# Side-chain chemistry of a minibinder against an Aeromonas DUF2787 protein

A surface that mixes hydrophobic and charged groups poses a double problem: a binder must cover the former without stranding the latter away from water or a polar partner. The site considered here, on a DUF2787 family protein from Aeromonas, is such a surface, with leucines and tyrosines lying among acidic residues and an arginine.

Target sequence: MTIPFIQEGLPLPVGAPLMALLSQALHQQDINLAEHQHIVFNFLNLNYHPLKGGYHPVEIQIARQEAGWQIETIRDLCYAGYHKMCGLEPELAFDFANLRFEHIYLGELEREEASDLYRLWERNFCAYHAIGAYQLTLQLDASYVSTH

Starting binder sequence: MEELEKFLRKRPKSAEEVKEYMKGLPPEEAIEVFKAAKEIGVTNREVRKELLKLLMEYLKEERQ

The predicted pose of the binder on its target:
Amino acid sequence: MTIPFIQEGLPLPVGAPLMALLSQALHQQDINLAEHQHIVFNFLNLNYHPLKGGYHPVEIQIARQEAGWQIETIRDLCYAGYHKMCGLEPELAFDFANLRFEHIYLGELEREEASDLYRLWERNFCAYHAIGAYQLTLQLDASYVSTH
Amino acid sequence: MEELEKFLRKRPKSAEEVKEYMKGLPPEEAIEVFKAAKEIGVTNREVRKELLKLLMEYLKEERQ
């Protein structure tokens, strides 16, 4: 089963490799898309260390819309701050829902800058996933919606 | 005090001199140069473009 992603109107060049990666991840976990409205993917490498480095955690949020699933955010997280011990912060944040793209040190990115960085980011993320860099955790229909 | 801050204080720097100092540095070090230059007011659009260029070059060659 493949996720029916809404591709029309996406402001950055989200590619088929990422979409296939997310679809395979849900299939491997036997997730029934019809039962869910929001899915958060947390890709983690347990060896990522504030001093030794490693593969950054990646958070991807998708949500159901009438025409299919919308990619809402993609975040690449890092240990930042003085001495790199201040916890995880988004180093790159692609917020498709609000059309806001940021790098922690460059600030807000213009659309063309964000597209250029996104292409390189996606290529690397997919390559790292292919070599088994990540453990995946899913959050299904997290309670942030007004049901609480 | 870091050696980087000594570089920025030794004499008045232009944005071009900051940009040249950032070239060839690993991204982590170039980021620290950018932060220090921003704090003392020696950054501009060209210095930010240099950081972006270095980050993109790093990502193009990153495999780990």
């Amino acid at each position: 089963m493949t996720i029916p992603f809404i591709q029309e109107g996406l402001p950055l060049p989200v590619g088929a490799p990422l979409m296939a990666l997310l679809s395979q991840a849900l299939h491997q976990q036997d997730i029934n898309l019809a039962e869910h409205q929001h899915i958060v993917f947390n890709f983690l490498n347990l060896n990522y260390h504030p001093l030794k480095g490693g593969y950054h955690p990646v958070e991807i949020q998708i949500a159901r819309q009438e025409a299919g699933w919308q990619i809402e955010t993609i975040r690449d997280l890092c240990y930042a701050g003085y001495h790199k011990m201040c916890g995880l912060e988004p180093e790159l944040a692609f917020d498709f829902a609000n059309l806001r793209f940021e790098h922690i040190y460059l600030g807000e990115l213009e659309r063309e800058e964000a597209s250029d960085l996104y292409r390189l980011w996606e290529r690397n993320f997919c390559a790292y996933h292919a070599i088994g860099a990540y453990q995946l955790t899913l959050q299904l229909d997290a309670s942030y919606v007004s049901t609480h | 005090m870091e050696e980087l801050e000594k570089f920025l204080r030794k004499r008045p720097k232009s944005a071009e001199e900051v940009k040249e100092y950032m070239k060839g540095l690993p991204p982590e070090e170039a980021i620290e140069v950018f932060k220090a230059a921003k704090e003392i007011g020696v950054t501009n659009r060209e210095v930010r473009k240099e950081l972006l260029k270095l980050l993109m070059e790093y990502l193009k060659e990153e495999r780990q």

The 64-residue binder meets target Tyr105 through helix 3, while helix 4 and the tail run from target Leu106 along the helix bearing Glu113, Leu117, Leu120 and Tyr128. All structures and binding effects here are computed predictions, not experimental findings. Each trial is compared with the reference, the best design up to that point.

## 1. Phe34Leu and Ala36Leu

In helix 3, Phe34 only grazes target Tyr105, and Ala36 has no stable contact. With both leucines installed, the design is predicted to prove a superior binder, and it becomes the reference. Leu34 lies against target Tyr105 and Leu106. Binder Lys38 gains target Tyr105, while binder Arg48 and Leu55 give up packing against target Leu106, with Leu55 reaching Leu117 instead. Leucine at 34 may fit the target loop better, although neither mutation is tested alone.

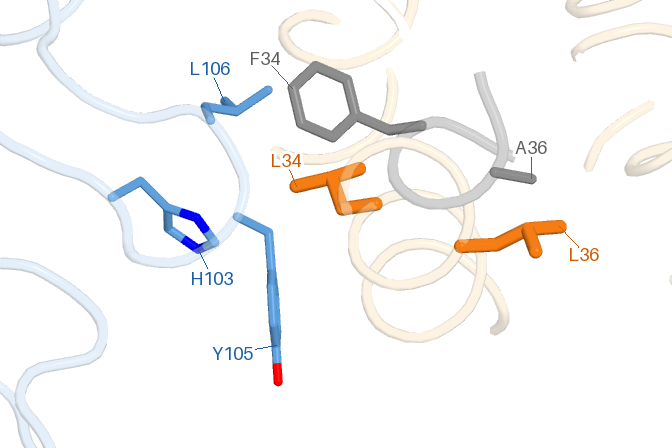
Phe34Leu and Ala36Leu near target His103, Tyr105 and Leu106, with the old binder overlaid on the new pose (old side chains gray, new orange, target blue). Here and below, any dashes link polar atoms that lie close in one sampled model; some don't hold up in repeat predictions, and the text doesn't count them.

## 2. Ile31Arg and Glu32Thr

In helix 3, Ile31 rests on target Tyr105, whereas Glu32 has no lasting partner. Predicted binding with these mutations holds, and the reference stays. Arg31 forms a salt bridge with target Glu91, which may compensate for the lost ring contact.

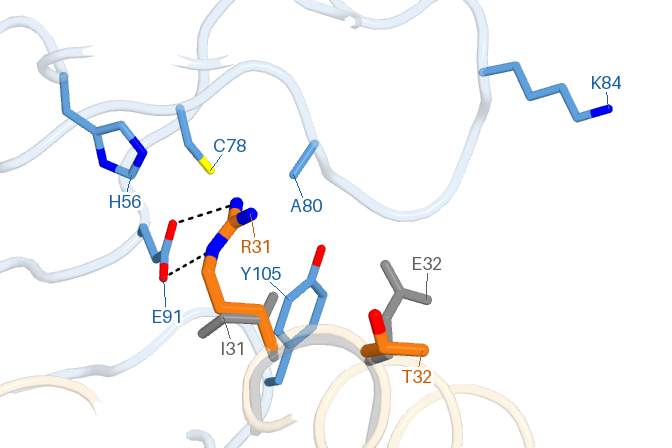
Ile31Arg and Glu32Thr, with target Lys84, Glu91 and Tyr105.

## 3. Lys19Glu and Glu29Asn

Neither Lys19 in helix 2 nor Glu29 in helix 3 steadily touches the target. With these mutations, the modelled association seems to improve, and both are carried forward. The new residues also stay off the interface, so contacts do not explain the gain.

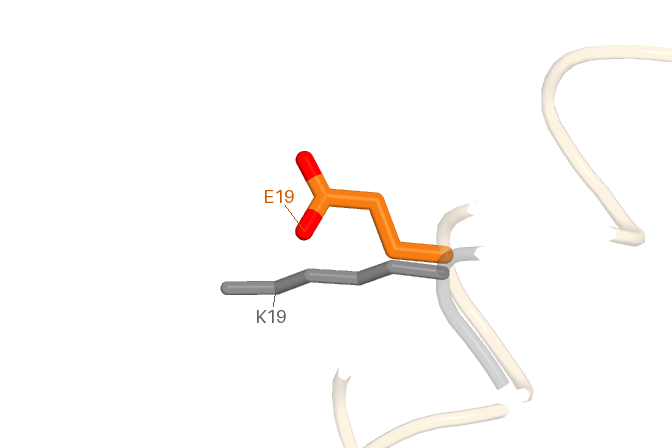
Lys19Glu, with no target residue close enough to draw.

## 4. Lys35Glu, Lys38Gln, Arg48Ala and Arg63Asn

Both helix 3 lysines lie against target Tyr105, and Lys38 hydrogen-bonds to the backbone of target Ile104. In helix 4, Arg48 bonds to the target backbone at Leu106 and Glu108 and pairs with Glu113; the tail's Arg63 sits near target Arg123. With these mutations installed, the design is expected to prove a far inferior binder and is discarded. No reliable pose emerges. Alanine cannot replace the polar network of Arg48, one plausible cause among several.

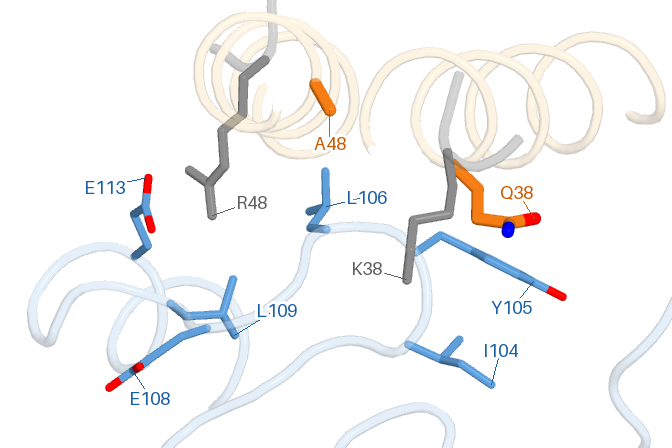
Lys38Gln and Arg48Ala overlaid on the earlier pose, with target Ile104, Tyr105, Leu106, Glu108 and Glu113.

## 5. Leu34Val, Glu39Arg, Leu55Lys and Gln64Lys

Leu34 covers target Tyr105 and Leu106, and Leu55 in helix 4 meets target His103 and Leu117; binder Glu39 and Gln64 lack steady partners. Predicted binding with this set worsens sharply, so the reference stands. The binder cannot be placed with confidence, perhaps because Lys55 brings charge into a hydrophobic contact.

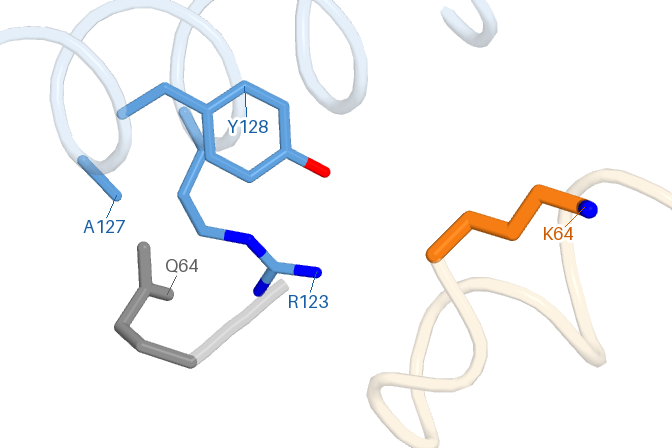
Gln64Lys overlaid on the earlier pose, with target Arg123, Ala127 and Tyr128.

## 6. Lys35Phe, Arg48Val, Leu51Trp and Leu55Gln

This set alters the Arg48 network and the contacts of Lys35 with target Tyr105, Leu51 with target Leu106, and Leu55 with target His103 and Leu117. With it, the modelled association seems to deteriorate greatly, and nothing is kept. The pose changes: Phe35 skims target Leu120, Asn124 and Tyr128, and the other new residues disengage, suggesting that helix 4 has lost its fit.

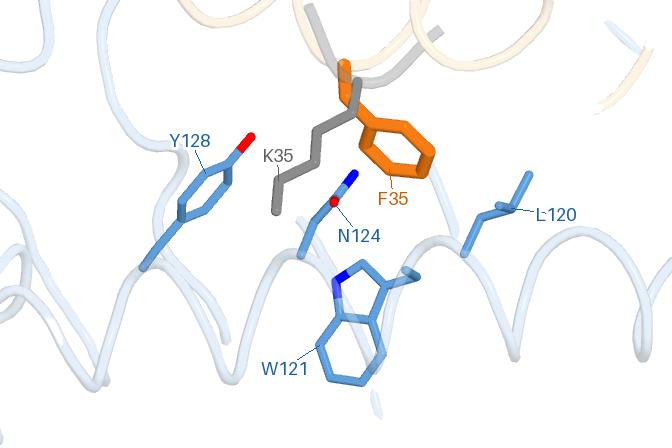
Lys35Phe near target Leu120, Trp121, Asn124 and Tyr128, with the old binder overlaid on the new pose.

## 7. Leu34Glu, Lys38Val, Glu62Pro and Gln64Pro

Leu34 and Lys38 hold the target's Tyr105 loop; in the tail, Glu62 hydrogen-bonds to target Tyr128 and Gln64 is free. With these mutations installed, the design is predicted to be a much poorer binder and is set aside. Its placement is uncertain. Lost loop contacts and a proline-constrained tail could both contribute.

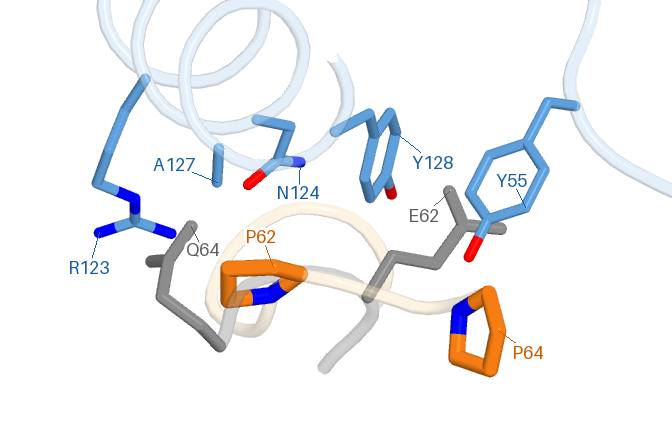
Glu62Pro and Gln64Pro, with target Arg123, Asn124 and Tyr128.

## 8. Glu5Lys and Met56Arg

Glu5 in helix 1 has no stable target contact, while Met56 in helix 4 touches target Leu120. Computed binding with this pair worsens, and the reference remains. Arg56 keeps target Leu120 and adds Asp116, but binder Lys35 now approaches target Lys84. That repulsion may matter, though the two mutations' effects cannot be separated.

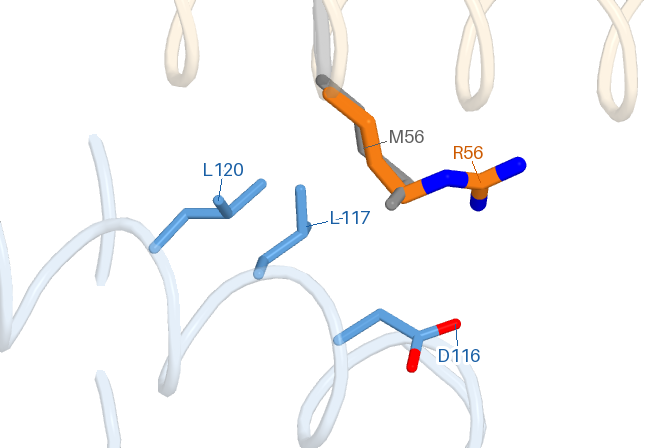
Met56Arg, with target Asp116, Leu117 and Leu120.

## 9. Leu34His and Lys38Glu

Leu34 contacts target Tyr105 and Leu106, and Lys38 contacts target Ile104 and Tyr105. With both replaced, the predicted association seems to hold, leaving the reference unchanged. The pose differs, however: His34 disengages, and Glu38 meets target His56, close to the like charge of target Glu91. The tie probably reflects another way of docking more than tolerance within the original one.

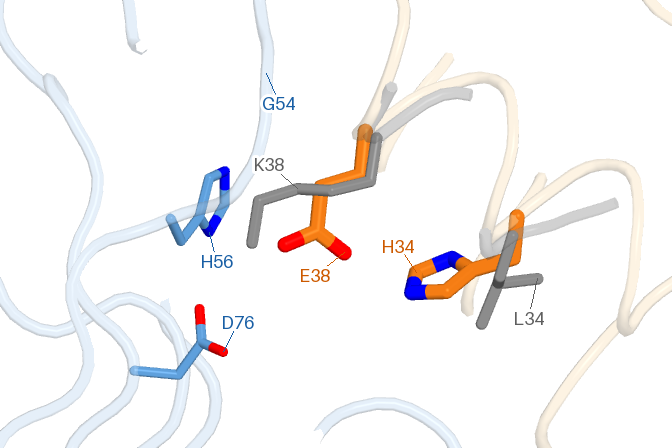
Lys38Glu and Leu34His near target Gly54, His56 and Asp76, with the old binder overlaid on the new pose.

## 10. Leu34Thr, Lys35Met, Leu52Met and Arg63Tyr

Leu34 and Lys35 adjoin target Tyr105, Leu52 in helix 4 nestles among target Leu106, Glu113 and Leu117, and Arg63 neighbours target Arg123. With this set installed, the design is expected to prove far inferior and is dropped. No dependable pose results; reshaping the hydrophobic contacts at 34 and 52 is a possible cause.

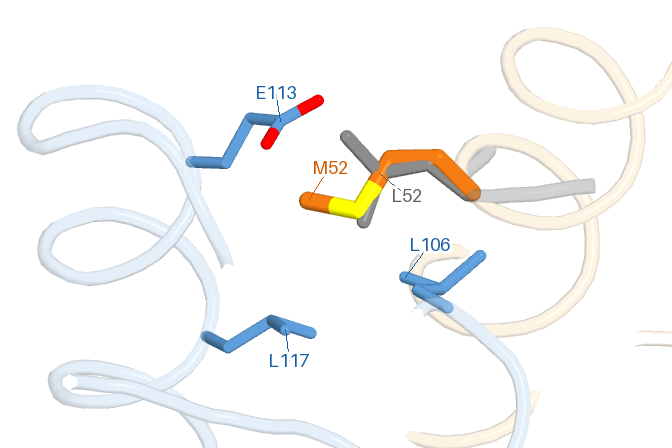
Leu52Met, with target Leu106, Glu113 and Leu117.

## 11. Lys35Ile, Leu52Met, Leu59Ser and Glu62Trp

Lys35 and Leu52 have the contacts just described. Leu59 covers target Leu120 and makes a backbone hydrogen bond to target Asn124, while Glu62 bonds to target Tyr128. Predicted binding with these mutations worsens greatly, and none is retained. The complex is unresolved, but serine would plausibly leave target Leu120 poorly covered.

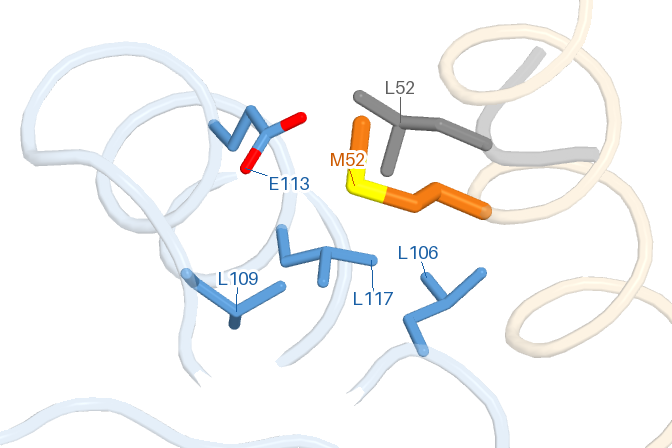
Leu52Met, with target Leu106, Leu109, Glu113 and Leu117.

## 12. Ile31Phe, Glu39Asn, Met56Phe and Glu62Val

Ile31, Met56 and Glu62 engage target Tyr105, Leu120 and Tyr128 respectively; Glu39 has no regular partner. With these mutations, the computed association seems to deteriorate severely, and the reference stands. Phe31 shifts to target Glu91, Asn39 brushes target Tyr82, and Phe56 spans target Asp116, Leu117 and Leu120. Val62 only skims target Asn124 and Tyr128. Broader packing at 56 apparently does not offset losses at 31 and in the tail.

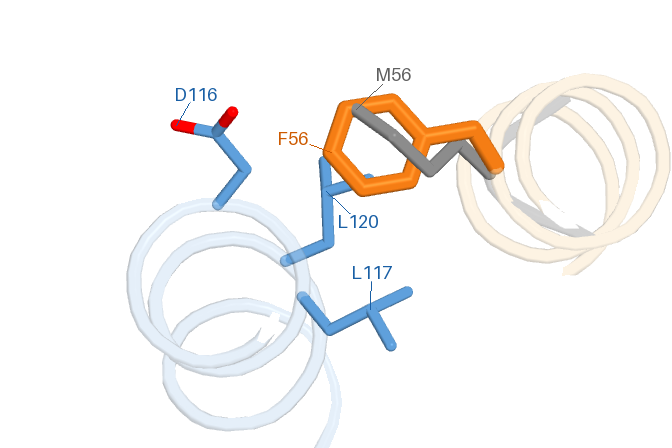
Met56Phe, with target Asp116, Leu117 and Leu120.

## 13. Tyr21Phe, Met22Phe, Met56Arg and Glu57Ala

Among these residues of helices 2 and 4, only Met56 steadily touches the target, at Leu120. With all four mutations installed, the design is predicted to prove a superior binder and becomes the reference. Arg56 preserves that contact, while binder Leu52 loses target Leu117. The contacts do not explain the gain. Because Met56Arg accompanies a decline in trial 8, the other mutations may help through the binder's own fold.

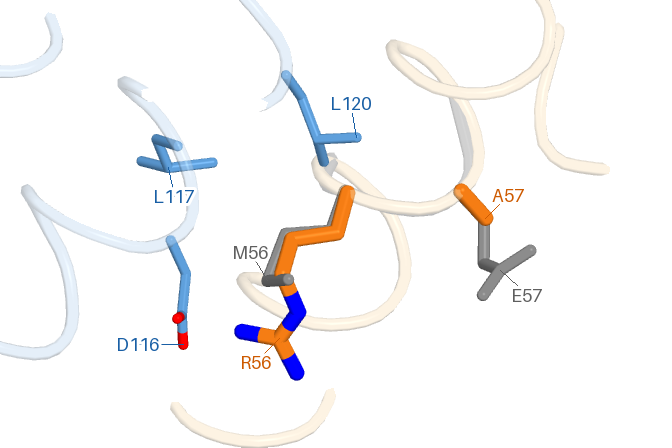
Met56Arg and Glu57Ala, with target Asp116, Leu117 and Leu120.

## 14. Ile31Tyr and Arg48Asn

Ile31 leans on target Tyr105, and Arg48 links the target backbone at Leu106 and Glu108 with Glu113. Modelled binding with this pair worsens drastically, and it is rejected. No trustworthy pose is found. Asparagine lacks arginine's reach and charge, a likely liability, although the ring at 31 may also interfere.

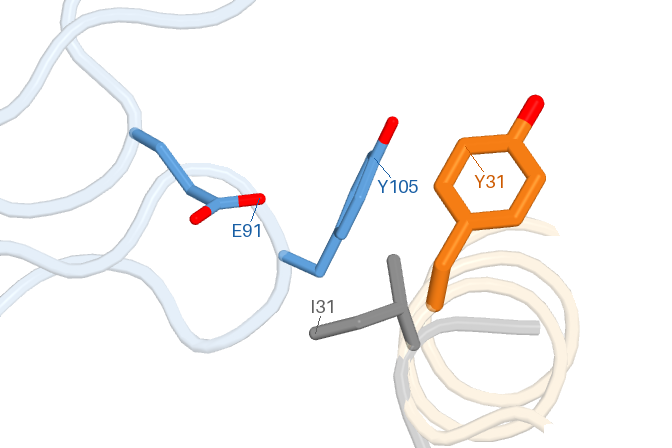
Ile31Tyr overlaid on the earlier pose, with target Glu91 and Tyr105.

## 15. Leu52Gln, Leu55Asn, Arg56Phe and Glu62Asn

Leu52 meets target Leu106 and Glu113, and Leu55 meets target His103 and Leu117; binder Arg56 and Glu62 touch target Leu120 and Tyr128 respectively. With these mutations, the predicted association seems to deteriorate steeply, so the reference stays. The binding geometry is uncertain, possibly because amides are costly to bury against the target's leucines.

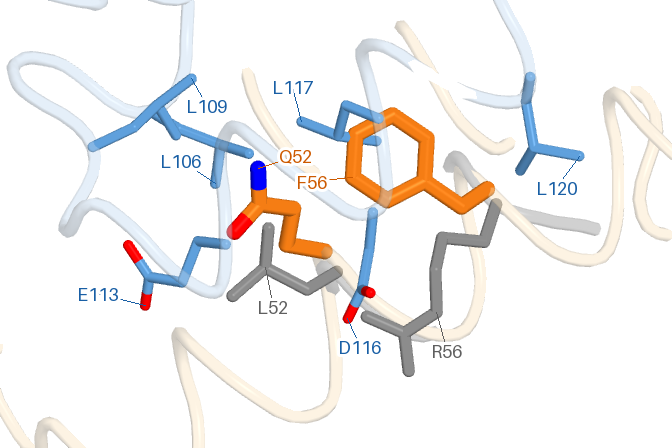
Arg56Phe and Leu52Gln overlaid on the earlier pose, with target Leu106, Glu113, Leu117 and Leu120.

## 16. Arg56Glu and Lys60Arg

Both helix 4 residues contact target Leu120, and Lys60 makes a backbone hydrogen bond to target Arg123. With this pair installed, the design is expected to prove an equivalent binder and is not adopted. Glu56 retains target Leu120 despite the nearby like charge of Asp116, Arg60 only grazes that leucine, and binder Leu52 trades target Leu106 for Leu117. Positive charge at 56 thus appears dispensable.

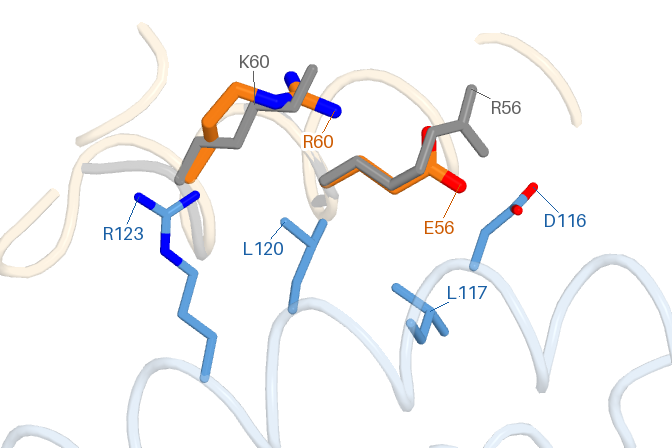
Arg56Glu and Lys60Arg, with target Asp116, Leu120 and Arg123.

## 17. Lys60Glu and Arg63Glu

Lys60 engages target Leu120 and Arg123, while Arg63 now lightly touches target Tyr128. Predicted binding with both charges reversed holds, as does the reference. Glu60 keeps the lysine's contacts, Glu63 has no steady partner, and binder Arg56 gains target Asp116. A backbone bond needs no particular side chain, which may explain the tolerance.

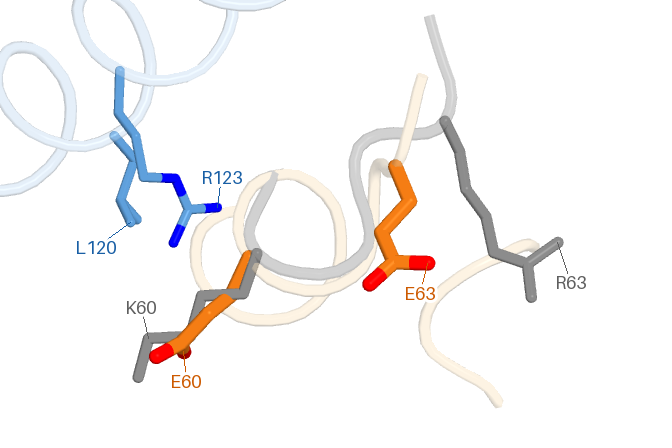
Lys60Glu and Arg63Glu, with target Leu120 and Arg123.

## 18. Lys60Glu and Arg63Tyr

Lys60 again starts beside target Leu120 and Arg123, and Arg63 at the edge of target Tyr128. With these mutations, the modelled association seems to hold, and neither is kept. Tyr63 lies across target Asn124, Ala127 and Tyr128, and binder Arg56 gains target Asp116, but Glu60 keeps only its backbone bond. Gains and losses may cancel, or this rim may contribute little.

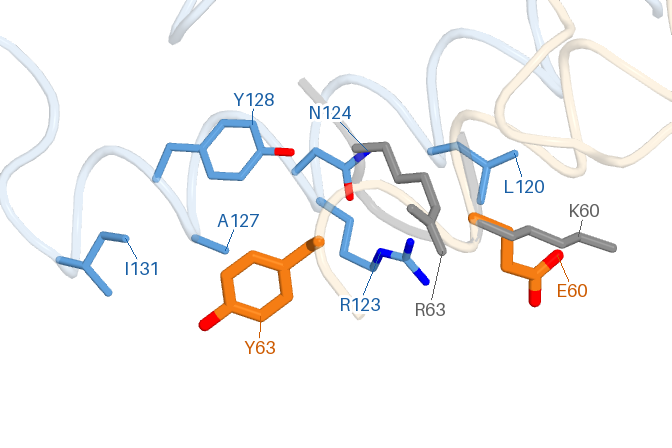
Arg63Tyr and Lys60Glu near target Leu120, Arg123, Asn124, Ala127 and Tyr128, with the old binder overlaid on the new pose.

## 19. Glu19Tyr, Glu20Asn, Leu34Phe and Arg56Lys

The helix 2 glutamates lie off the interface, Leu34 covers target Tyr105 and Leu106, and Arg56 touches target Leu120. With these mutations installed, the design is predicted to prove a far inferior binder and is discarded. Lys56 adds a salt bridge to target Asp116, but Phe34 misses target Leu106, and binder Ile31 and Glu62 lose target Tyr105 and Tyr128 respectively. Together with trial 1, this suggests, without isolating the effect, that leucine fits position 34 better than phenylalanine.

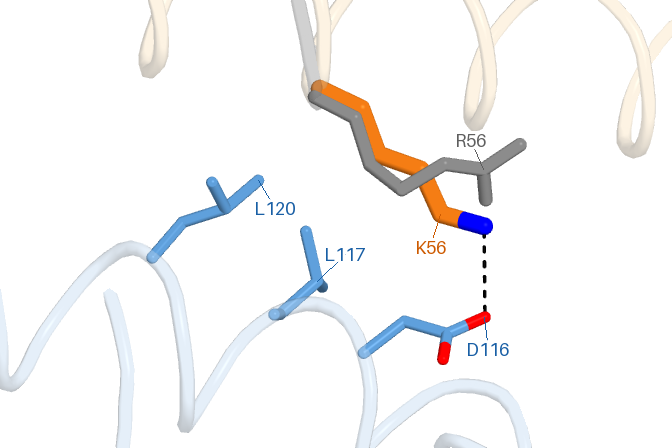
Arg56Lys, with target Asp116, Leu117 and Leu120.

## What the target asks of a binder

The best design is that of trial 13, which carries Lys19Glu, Tyr21Phe, Met22Phe, Glu29Asn, Phe34Leu, Ala36Leu, Met56Arg and Glu57Ala. It is predicted to bind far better than the starting design, through a confidently modelled interface.

Final binder sequence: MEELEKFLRKRPKSAEEVEEFFKGLPPENAIEVLKLAKEIGVTNREVRKELLKLLRAYLKEERQ

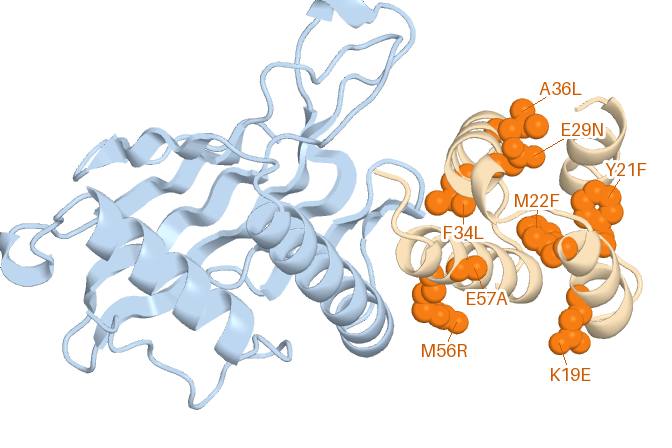
The final complex, with the target pale blue, the binder pale orange and side chains that differ from the start as orange spheres.

The predictions favor a binder that surrounds the target's Tyr105 loop with aliphatic Ile31 and Leu34 and the long side chains of Lys35 and Lys38. On helix 4, they favor arginine at 48, bonding to the target backbone and Glu113, followed by leucines at 51, 52, 55 and 59 over target Leu106, His103, Leu117 and Leu120. Binder position 56 appears to need reach toward target Leu120 more than a particular charge, Glu62 stays beside target Tyr128, and positions 60 and 63 tolerate charge reversal. Residues away from the interface also seem to matter.

Because the mutations come in groups, the liabilities remain inferences. The predictions disfavor sets that shorten Arg48, make the helix 4 leucines polar, replace Glu62, or put an aromatic ring at 31 or phenylalanine at 34. They favor preserving hydrophobic coverage and the Arg48 network over adding contacts at the rim.